# A nanobody against ribonuclease VapC

The target is ribonuclease VapC from Pleomorphomonadaceae: MIAIDTNVLLRLMVGDEADQARRAKAVVDDALGASSEVVISPIVLAEFVWTLRRSYKLSPRDVAAHLERLLTVPSIRIVDRDVVVTAVADYRRGPADFSDYLIAAYAEREGAHSVFSFDADAVKSGRFHAVP

The starting nanobody, numbered sequentially along its chain: QVQLQESGGGLVQAGGSLRLSCAASEHDIFINGVGWFRQAPGKEREFVAAIVVIDGSTYYADSVKGRFTISRDNAKRTQYLQMSSLKPEDTAVYYCAAMRLLKGLDDPDYYNYWGQGTQVTVSS

Predicted structure:
Amino acid sequence: MIAIDTNVLLRLMVGDEADQARRAKAVVDDALGASSEVVISPIVLAEFVWTLRRSYKLSPRDVAAHLERLLTVPSIRIVDRDVVVTAVADYRRGPADFSDYLIAAYAEREGAHSVFSFDADAVKSGRFHAVP
Amino acid sequence: QVQLQESGGGLVQAGGSLRLSCAASEHDIFINGVGWFRQAPGKEREFVAAIVVIDGSTYYADSVKGRFTISRDNAKRTQYLQMSSLKPEDTAVYYCAAMRLLKGLDDPDYYNYWGQGTQVTVSS
């Protein structure tokens, strides 16, 4: 079992840095050849989404498709998978950032009755209340 | 290293049909979009059709819409282009392509892997 950080995930998914992409692939292939899993945390996914949006200019719809694909791979273990599944589904349909939907999904799992934000898009999503 | 191999090209009369196939040499969980492009003699390579792997969403160039159908068998890592009502203008080398990052499905610059091409010739 190995874990990867955001930059390793980006090299695997984007492939635009040939040397690093090859090296990242080799690390993952060695783990999978040992019938092991590759662990990805929600923090890595949040950074990954931010980078795809800001640096690669992907639409939220296309980013959501990438996240959905990762969730389908048996050899990829997503930490707090139930939270991530909820957040990805909400992100596909709503106006807020992916990290906002992670915050809301974690709050719901903890039984919070309200989640507060200063961010207008977070409030518009229906998952957050405006800070008075 | 993913390699793409086209098959099914050939000579056909106008109004006829052909089915192109493209198989990937190995599984790659990071391929997220697949498509077909074509290049006629003396022309730039142009977009024909694409399909998104995760949800099966399809995209077509206006010139082929209604006549061509792209599909994919994920288990076989194979995409297909069903071409119907073929015209002499469809004569070209057809290329299979695959992309990792879903961006610009109609832009050849965003595709990471390319096949060798298969000739389609439509006679009048």

All structures and binding outcomes described here are computed predictions, not measurements.

## Design 1: F30M + R100A + L102A

F30M + R100A + L102A brings a large predicted loss against the starting nanobody. Originally, Phe30 in CDR1 rests on the target's Leu12 and Met13. In CDR3, Arg100 hydrogen-bonds to the backbone of target Leu12, and Leu102 lies against target Asp62 and His66. The variant cannot be placed reliably, so the responsible mutation is unknown.

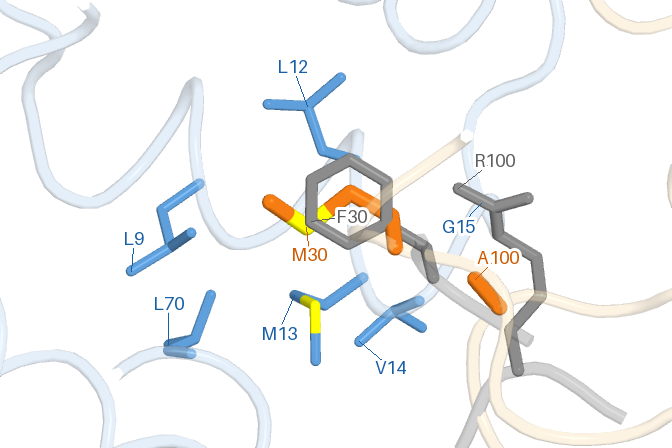
F30M + R100A near target Leu12 and Met13, with old side chains gray, new ones orange and target residues blue. Only one of the repeated predictions is pictured each time, with dashes for its possible hydrogen bonds; the text goes by what most predictions agree on, which may be fewer bonds.

## Design 2: I54P + R100H

I54P + R100H is predicted to weaken binding. Ile54 in CDR2 normally covers the target's helical Ala65, Glu68 and Arg69. Proline may distort that loop and histidine lacks arginine's reach, but the uncertain pose confirms neither explanation.

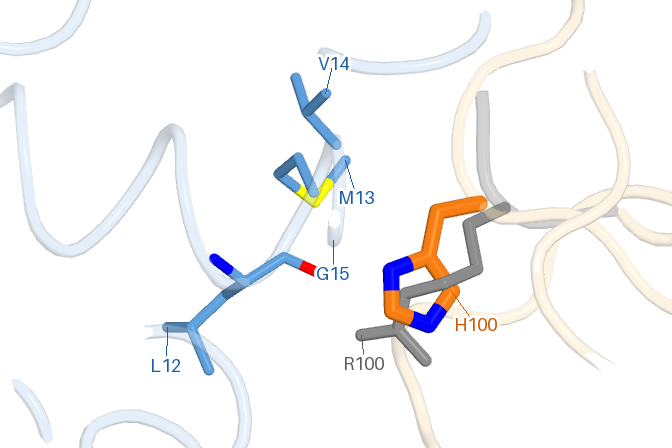
R100H beside target Leu12 to Gly15.

## Design 3: F30W

With F30W, predicted affinity is higher. Tryptophan keeps phenylalanine's contacts with target Leu12 and Met13 and also reaches Leu9 and Leu70, suggesting that the larger ring fills this hydrophobic patch better. This becomes the working design.

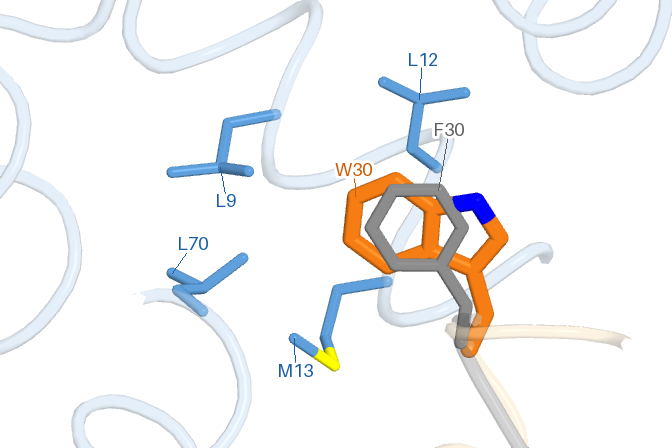
F30W among target Leu9, Leu12, Met13 and Leu70.

## Design 4: D55G + R100Q + L102Q

Predicted affinity is far lower with D55G + R100Q + L102Q, and no dependable complex emerges. Glycine cannot form the salt bridge from CDR2's Asp55 to target Arg92. The glutamines replace an arginine bonded to the target's Leu12 and Met13 backbone and a leucine packed against His66.

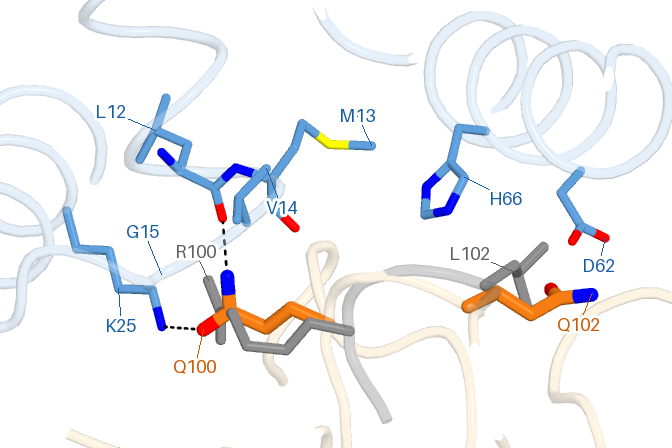
R100Q + L102Q near target Leu12, Met13, Asp62 and His66.

## Design 5: I54Y + R100I

I54Y + R100I gives a large predicted loss. Tyrosine may crowd the target helix around Ala65, while isoleucine's side chain cannot make Arg100's hydrogen bonds. With the binding mode unresolved, both ideas remain conjecture.

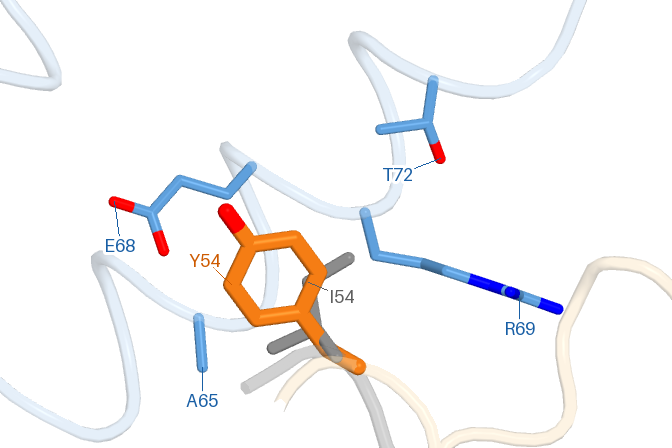
I54Y beside target Ala65, Glu68 and Arg69.

## Design 6: W30S + I54V + R100L

W30S + I54V + R100L is predicted to weaken binding greatly. Ser30 hydrogen-bonds to the backbone of target Leu12 but no longer reaches Leu9 or Leu70. Val54 preserves isoleucine's contacts, and Leu100 trades hydrogen bonds for packing on target Met13 and Val14. The binder's Ile29 and Asn32 also lose their bonds to target Arg69. Removing the large ring is a plausible, though not isolated, cause.

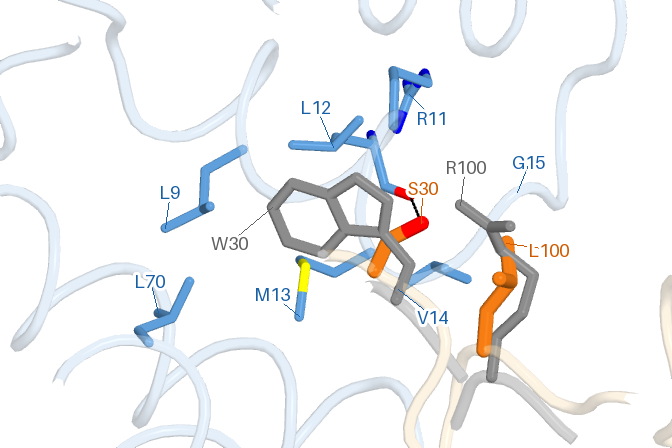
R100L + W30S around target Leu9, Leu12, Met13 and Val14.

## Design 7: I29W + I54V + R100N

I29W + I54V + R100N yields a predicted gain. In CDR1, Trp29 retains the backbone bond to target Arg69 and extends its packing from Val73 to Leu32 and Pro74. Val54 covers the same residues as isoleucine, while Asn100 merely rests on target Met13, so arginine's hydrogen bonds appear dispensable here.

Binder Trp30 leaves target Leu9 but gains Val28 and a hydrogen bond to Asp29, and binder Asp28 pairs with target Lys25. Broader CDR1 contact may explain the gain, although no mutation is tested alone. All three enter the working design.

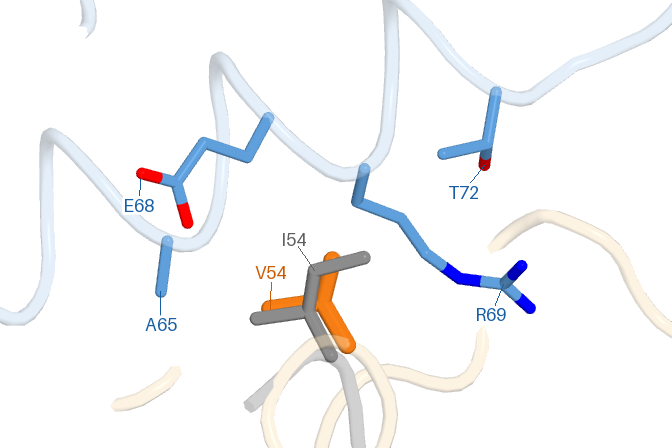
I54V against target Ala65, Glu68 and Arg69.

## Design 8: V53P

V53P alone causes a large predicted loss. Val53 in CDR2 only grazes target Arg69, and proline makes no lasting contact. However, binder Ile31 loses its backbone bond to Arg69, suggesting that position 53 helps hold the neighbouring loop in place.

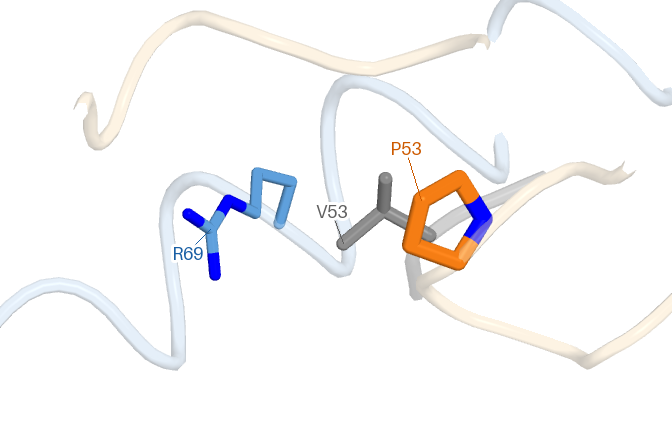
V53P near target Arg69.

## Design 9: L101Q

Predicted affinity is lower with L101Q. Leu101 in CDR3 nestles among target Val14, Tyr56, Leu58 and His66. Glutamine keeps the backbone bond to Met13 but loses Tyr56 and His66; its polar amide probably suits this largely hydrophobic site poorly.

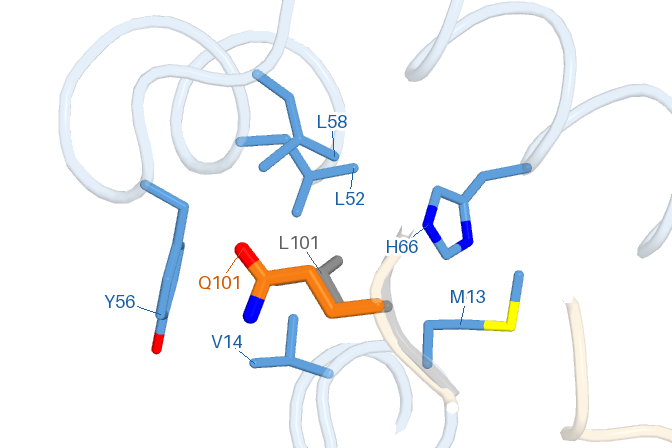
L101Q among target Val14, Tyr56, Leu58 and His66.

## Design 10: M99K + L101F

M99K + L101F is predicted to strengthen binding. Phe101 keeps leucine's packing partners and adds target Leu52, though the backbone bond to Met13 drops out. Binder Asn32 gains a hydrogen bond to target His66. Neither residue at position 99 steadily touches the target, so fuller packing by phenylalanine is the likelier explanation. Both mutations join the working design.

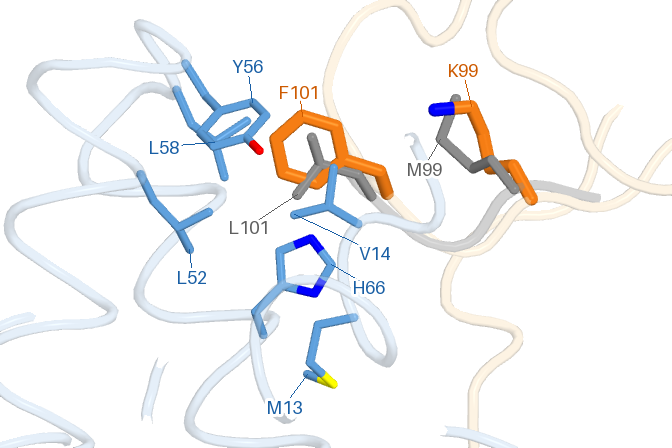
L101F + M99K with target Val14, Leu52, Tyr56, Leu58 and His66.

## Design 11: W30H + F101Y + K103R

With W30H + F101Y + K103R, predicted affinity falls steeply and the pose becomes uncertain. Histidine shrinks a broadly packed ring, tyrosine brings a hydroxyl to a nonpolar site, and arginine replaces a CDR3 lysine bonded to the backbone of target Tyr56. Any of these could contribute.

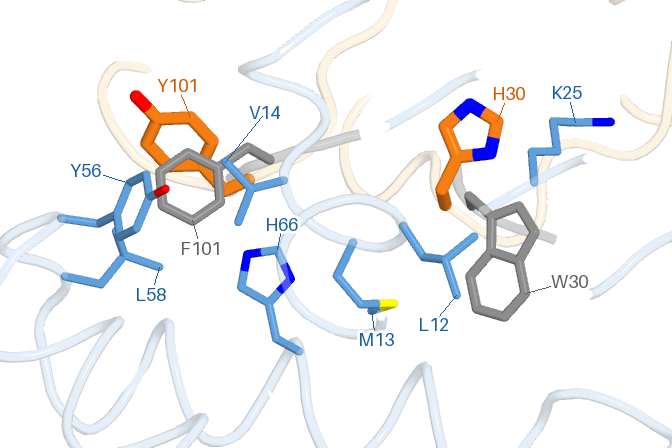
W30H + F101Y near target Leu12, Met13, Tyr56 and Leu58.

## Design 12: V52W + K103Y

A large predicted loss follows V52W + K103Y. Val52 in CDR2 just brushes target Ala65, and there may be no room for tryptophan. Tyrosine removes the amine that Lys103 offers to target Tyr56. No trustworthy pose is available to separate these effects.

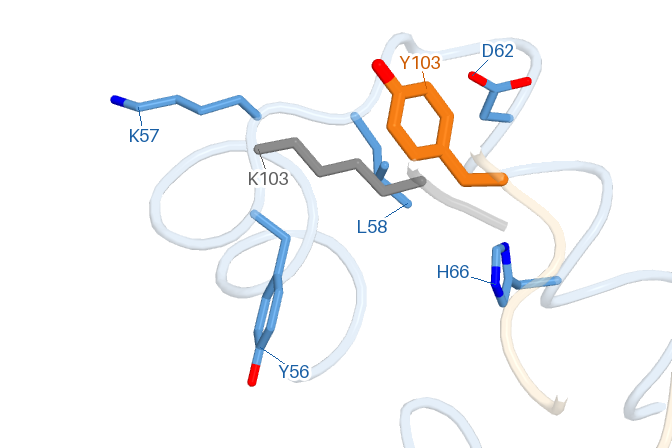
K103Y beside target Tyr56, Lys57 and Leu58.

## Design 13: L102Y + Y113D

L102Y + Y113D is predicted to weaken binding severely, leaving the nanobody's placement unclear. Tyrosine may be too bulky where Leu102 meets target Asp62 and His66. Tyr113 in CDR3 hardly contacts target Lys25, but replacing it could alter the loop's shape.

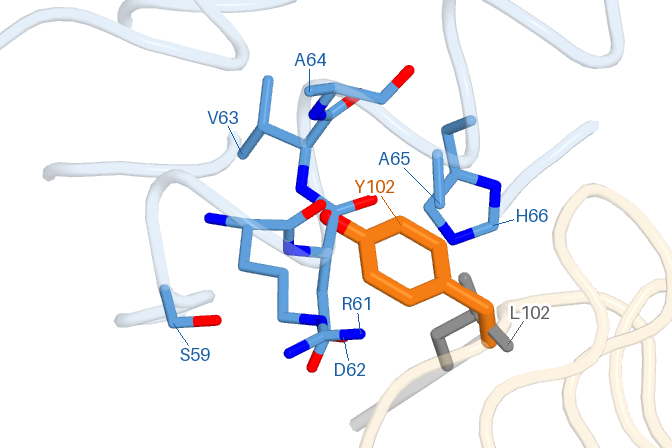
L102Y near target Asp62 and His66, with the variant overlaid on the earlier design's pose.

## Design 14: I31L + F101P

I31L + F101P produces a predicted loss. Leu31 preserves the backbone bond to target Arg69, whereas Pro101 only skims Val14 and Gly15, vacating phenylalanine's site. Binder Asn32 switches from target His66 to Met13 and Arg69. The lost aromatic packing probably matters most.

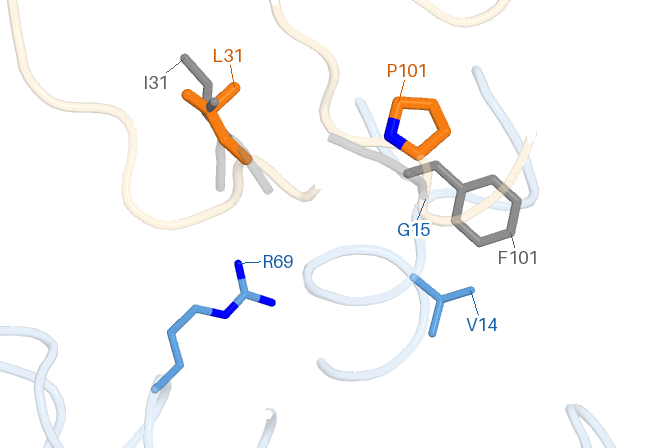
F101P + I31L near target Val14, Gly15 and Arg69, with the old binder overlaid on the new pose.

## Design 15: D55Y

D55Y lowers predicted affinity. Asp55 forms a salt bridge with target Arg92 despite lying near the like-charged Glu68. Tyrosine packs against both, and against Ala65, whose backbone it also hydrogen-bonds. These additions apparently fail to repay the lost charge pair.

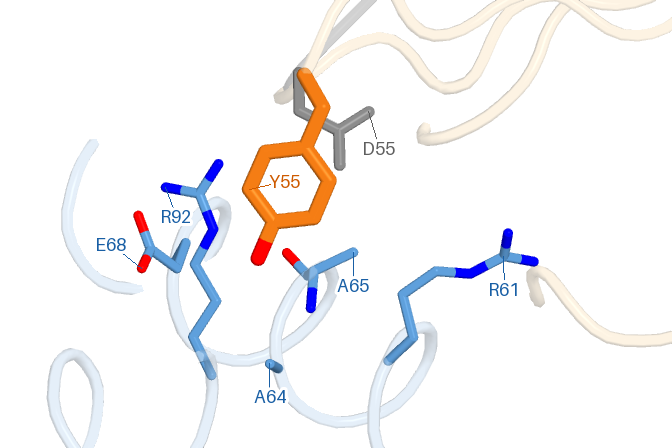
D55Y among target Ala65, Glu68 and Arg92.

## Design 16: D55E + F101H + L102R

Predicted affinity is much lower for D55E + F101H + L102R. Glutamate keeps the charge suited to target Arg92 but lengthens its reach, while histidine and arginine make CDR3's hydrophobic pair polar. The modelled complex is too uncertain to assign the loss.

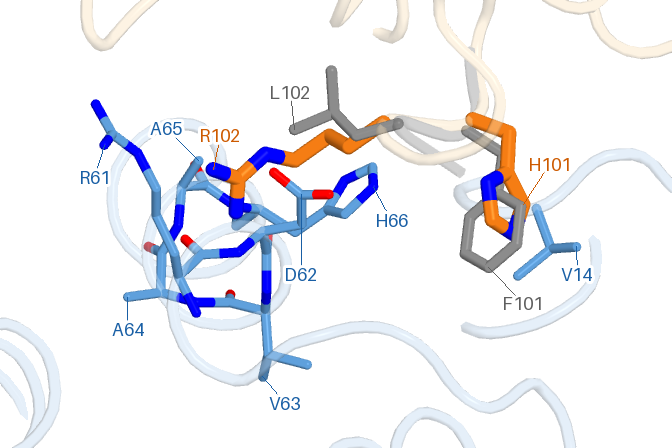
F101H + L102R near target Val14, Asp62 and His66, with the variant overlaid on the earlier design's pose.

## Design 17: S57E + N100W + F101H

S57E + N100W + F101H results in a large predicted loss, without a settled pose. Ser57 in CDR2 hydrogen-bonds to target Arg61, which glutamate might also suit. Tryptophan, however, adds bulk where Asn100 lightly touches the target, and histidine again makes position 101 more polar.

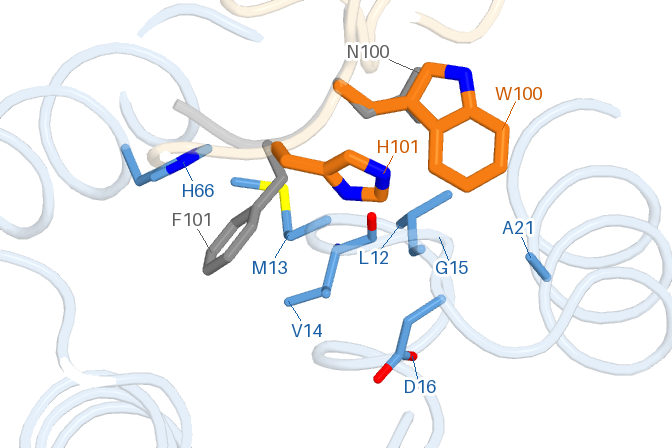
F101H + N100W near target Met13, Val14 and His66, with the variant overlaid on the earlier design's pose.

## Design 18: N32L + F101W

N32L + F101W is predicted to weaken binding sharply. In CDR1, leucine cannot reproduce Asn32's side-chain hydrogen bond to target His66, and tryptophan may overfill Phe101's site. The variant has no reliable pose to check either inference.

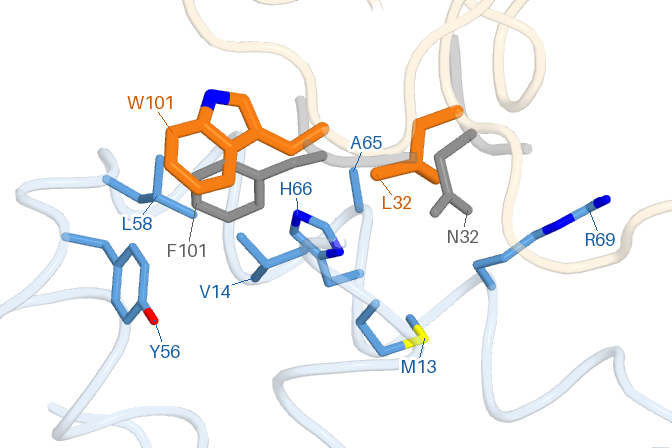
F101W + N32L around target Val14, Tyr56, Leu58 and His66.

## The best design

Design 10 is best overall, with a confidently modelled interface and a large predicted gain over the start. It carries I29W + F30W + I54V + M99K + R100N + L101F.

Its sequence: QVQLQESGGGLVQAGGSLRLSCAASEHDWWINGVGWFRQAPGKEREFVAAIVVVDGSTYYADSVKGRFTISRDNAKRTQYLQMSSLKPEDTAVYYCAAKNFLKGLDDPDYYNYWGQGTQVTVSS

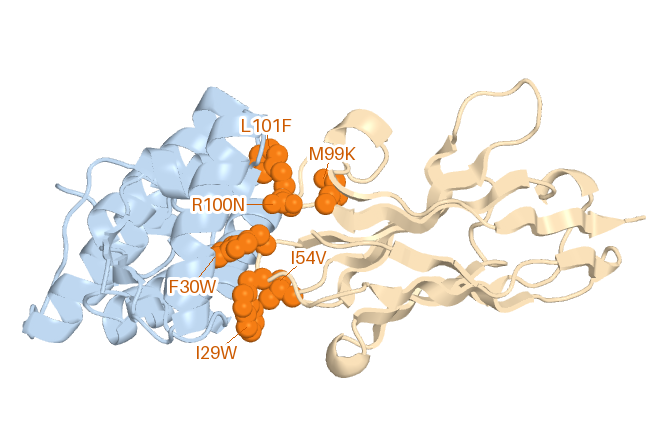
The final complex, with the target pale blue, the binder pale orange and side chains that differ from the start as orange spheres.

## What this target wants from a binder

The predictions favor large aromatic side chains on the target's hydrophobic patches. Binder Trp30, the only improvement isolated by a single mutation, covers target Leu12, Met13, Val28, Val73 and Ile76, with Trp29 alongside on Val73 and Pro74. Binder Phe101 fills the site formed by target Val14, Leu52, Tyr56, Leu58 and His66. Aliphatic Val54 and Leu102 rest on the target helix bearing His66.

Polar contacts surround this packing. The favored binder pairs Asp55 with target Arg92 and Asp28 with Lys25. It hydrogen-bonds Asn32 to target His66, Ser57 to Arg61, Lys103 to the Tyr56 backbone, and the backbone of positions 29 and 31 to Arg69.

Single mutations argue against proline at binder position 53, glutamine at 101 and tyrosine in place of Asp55. More tentatively, because the mutations come in combinations, the predictions disfavor shrinking Trp30, replacing Leu102 or Lys103, and putting proline, histidine, tyrosine or tryptophan at 101.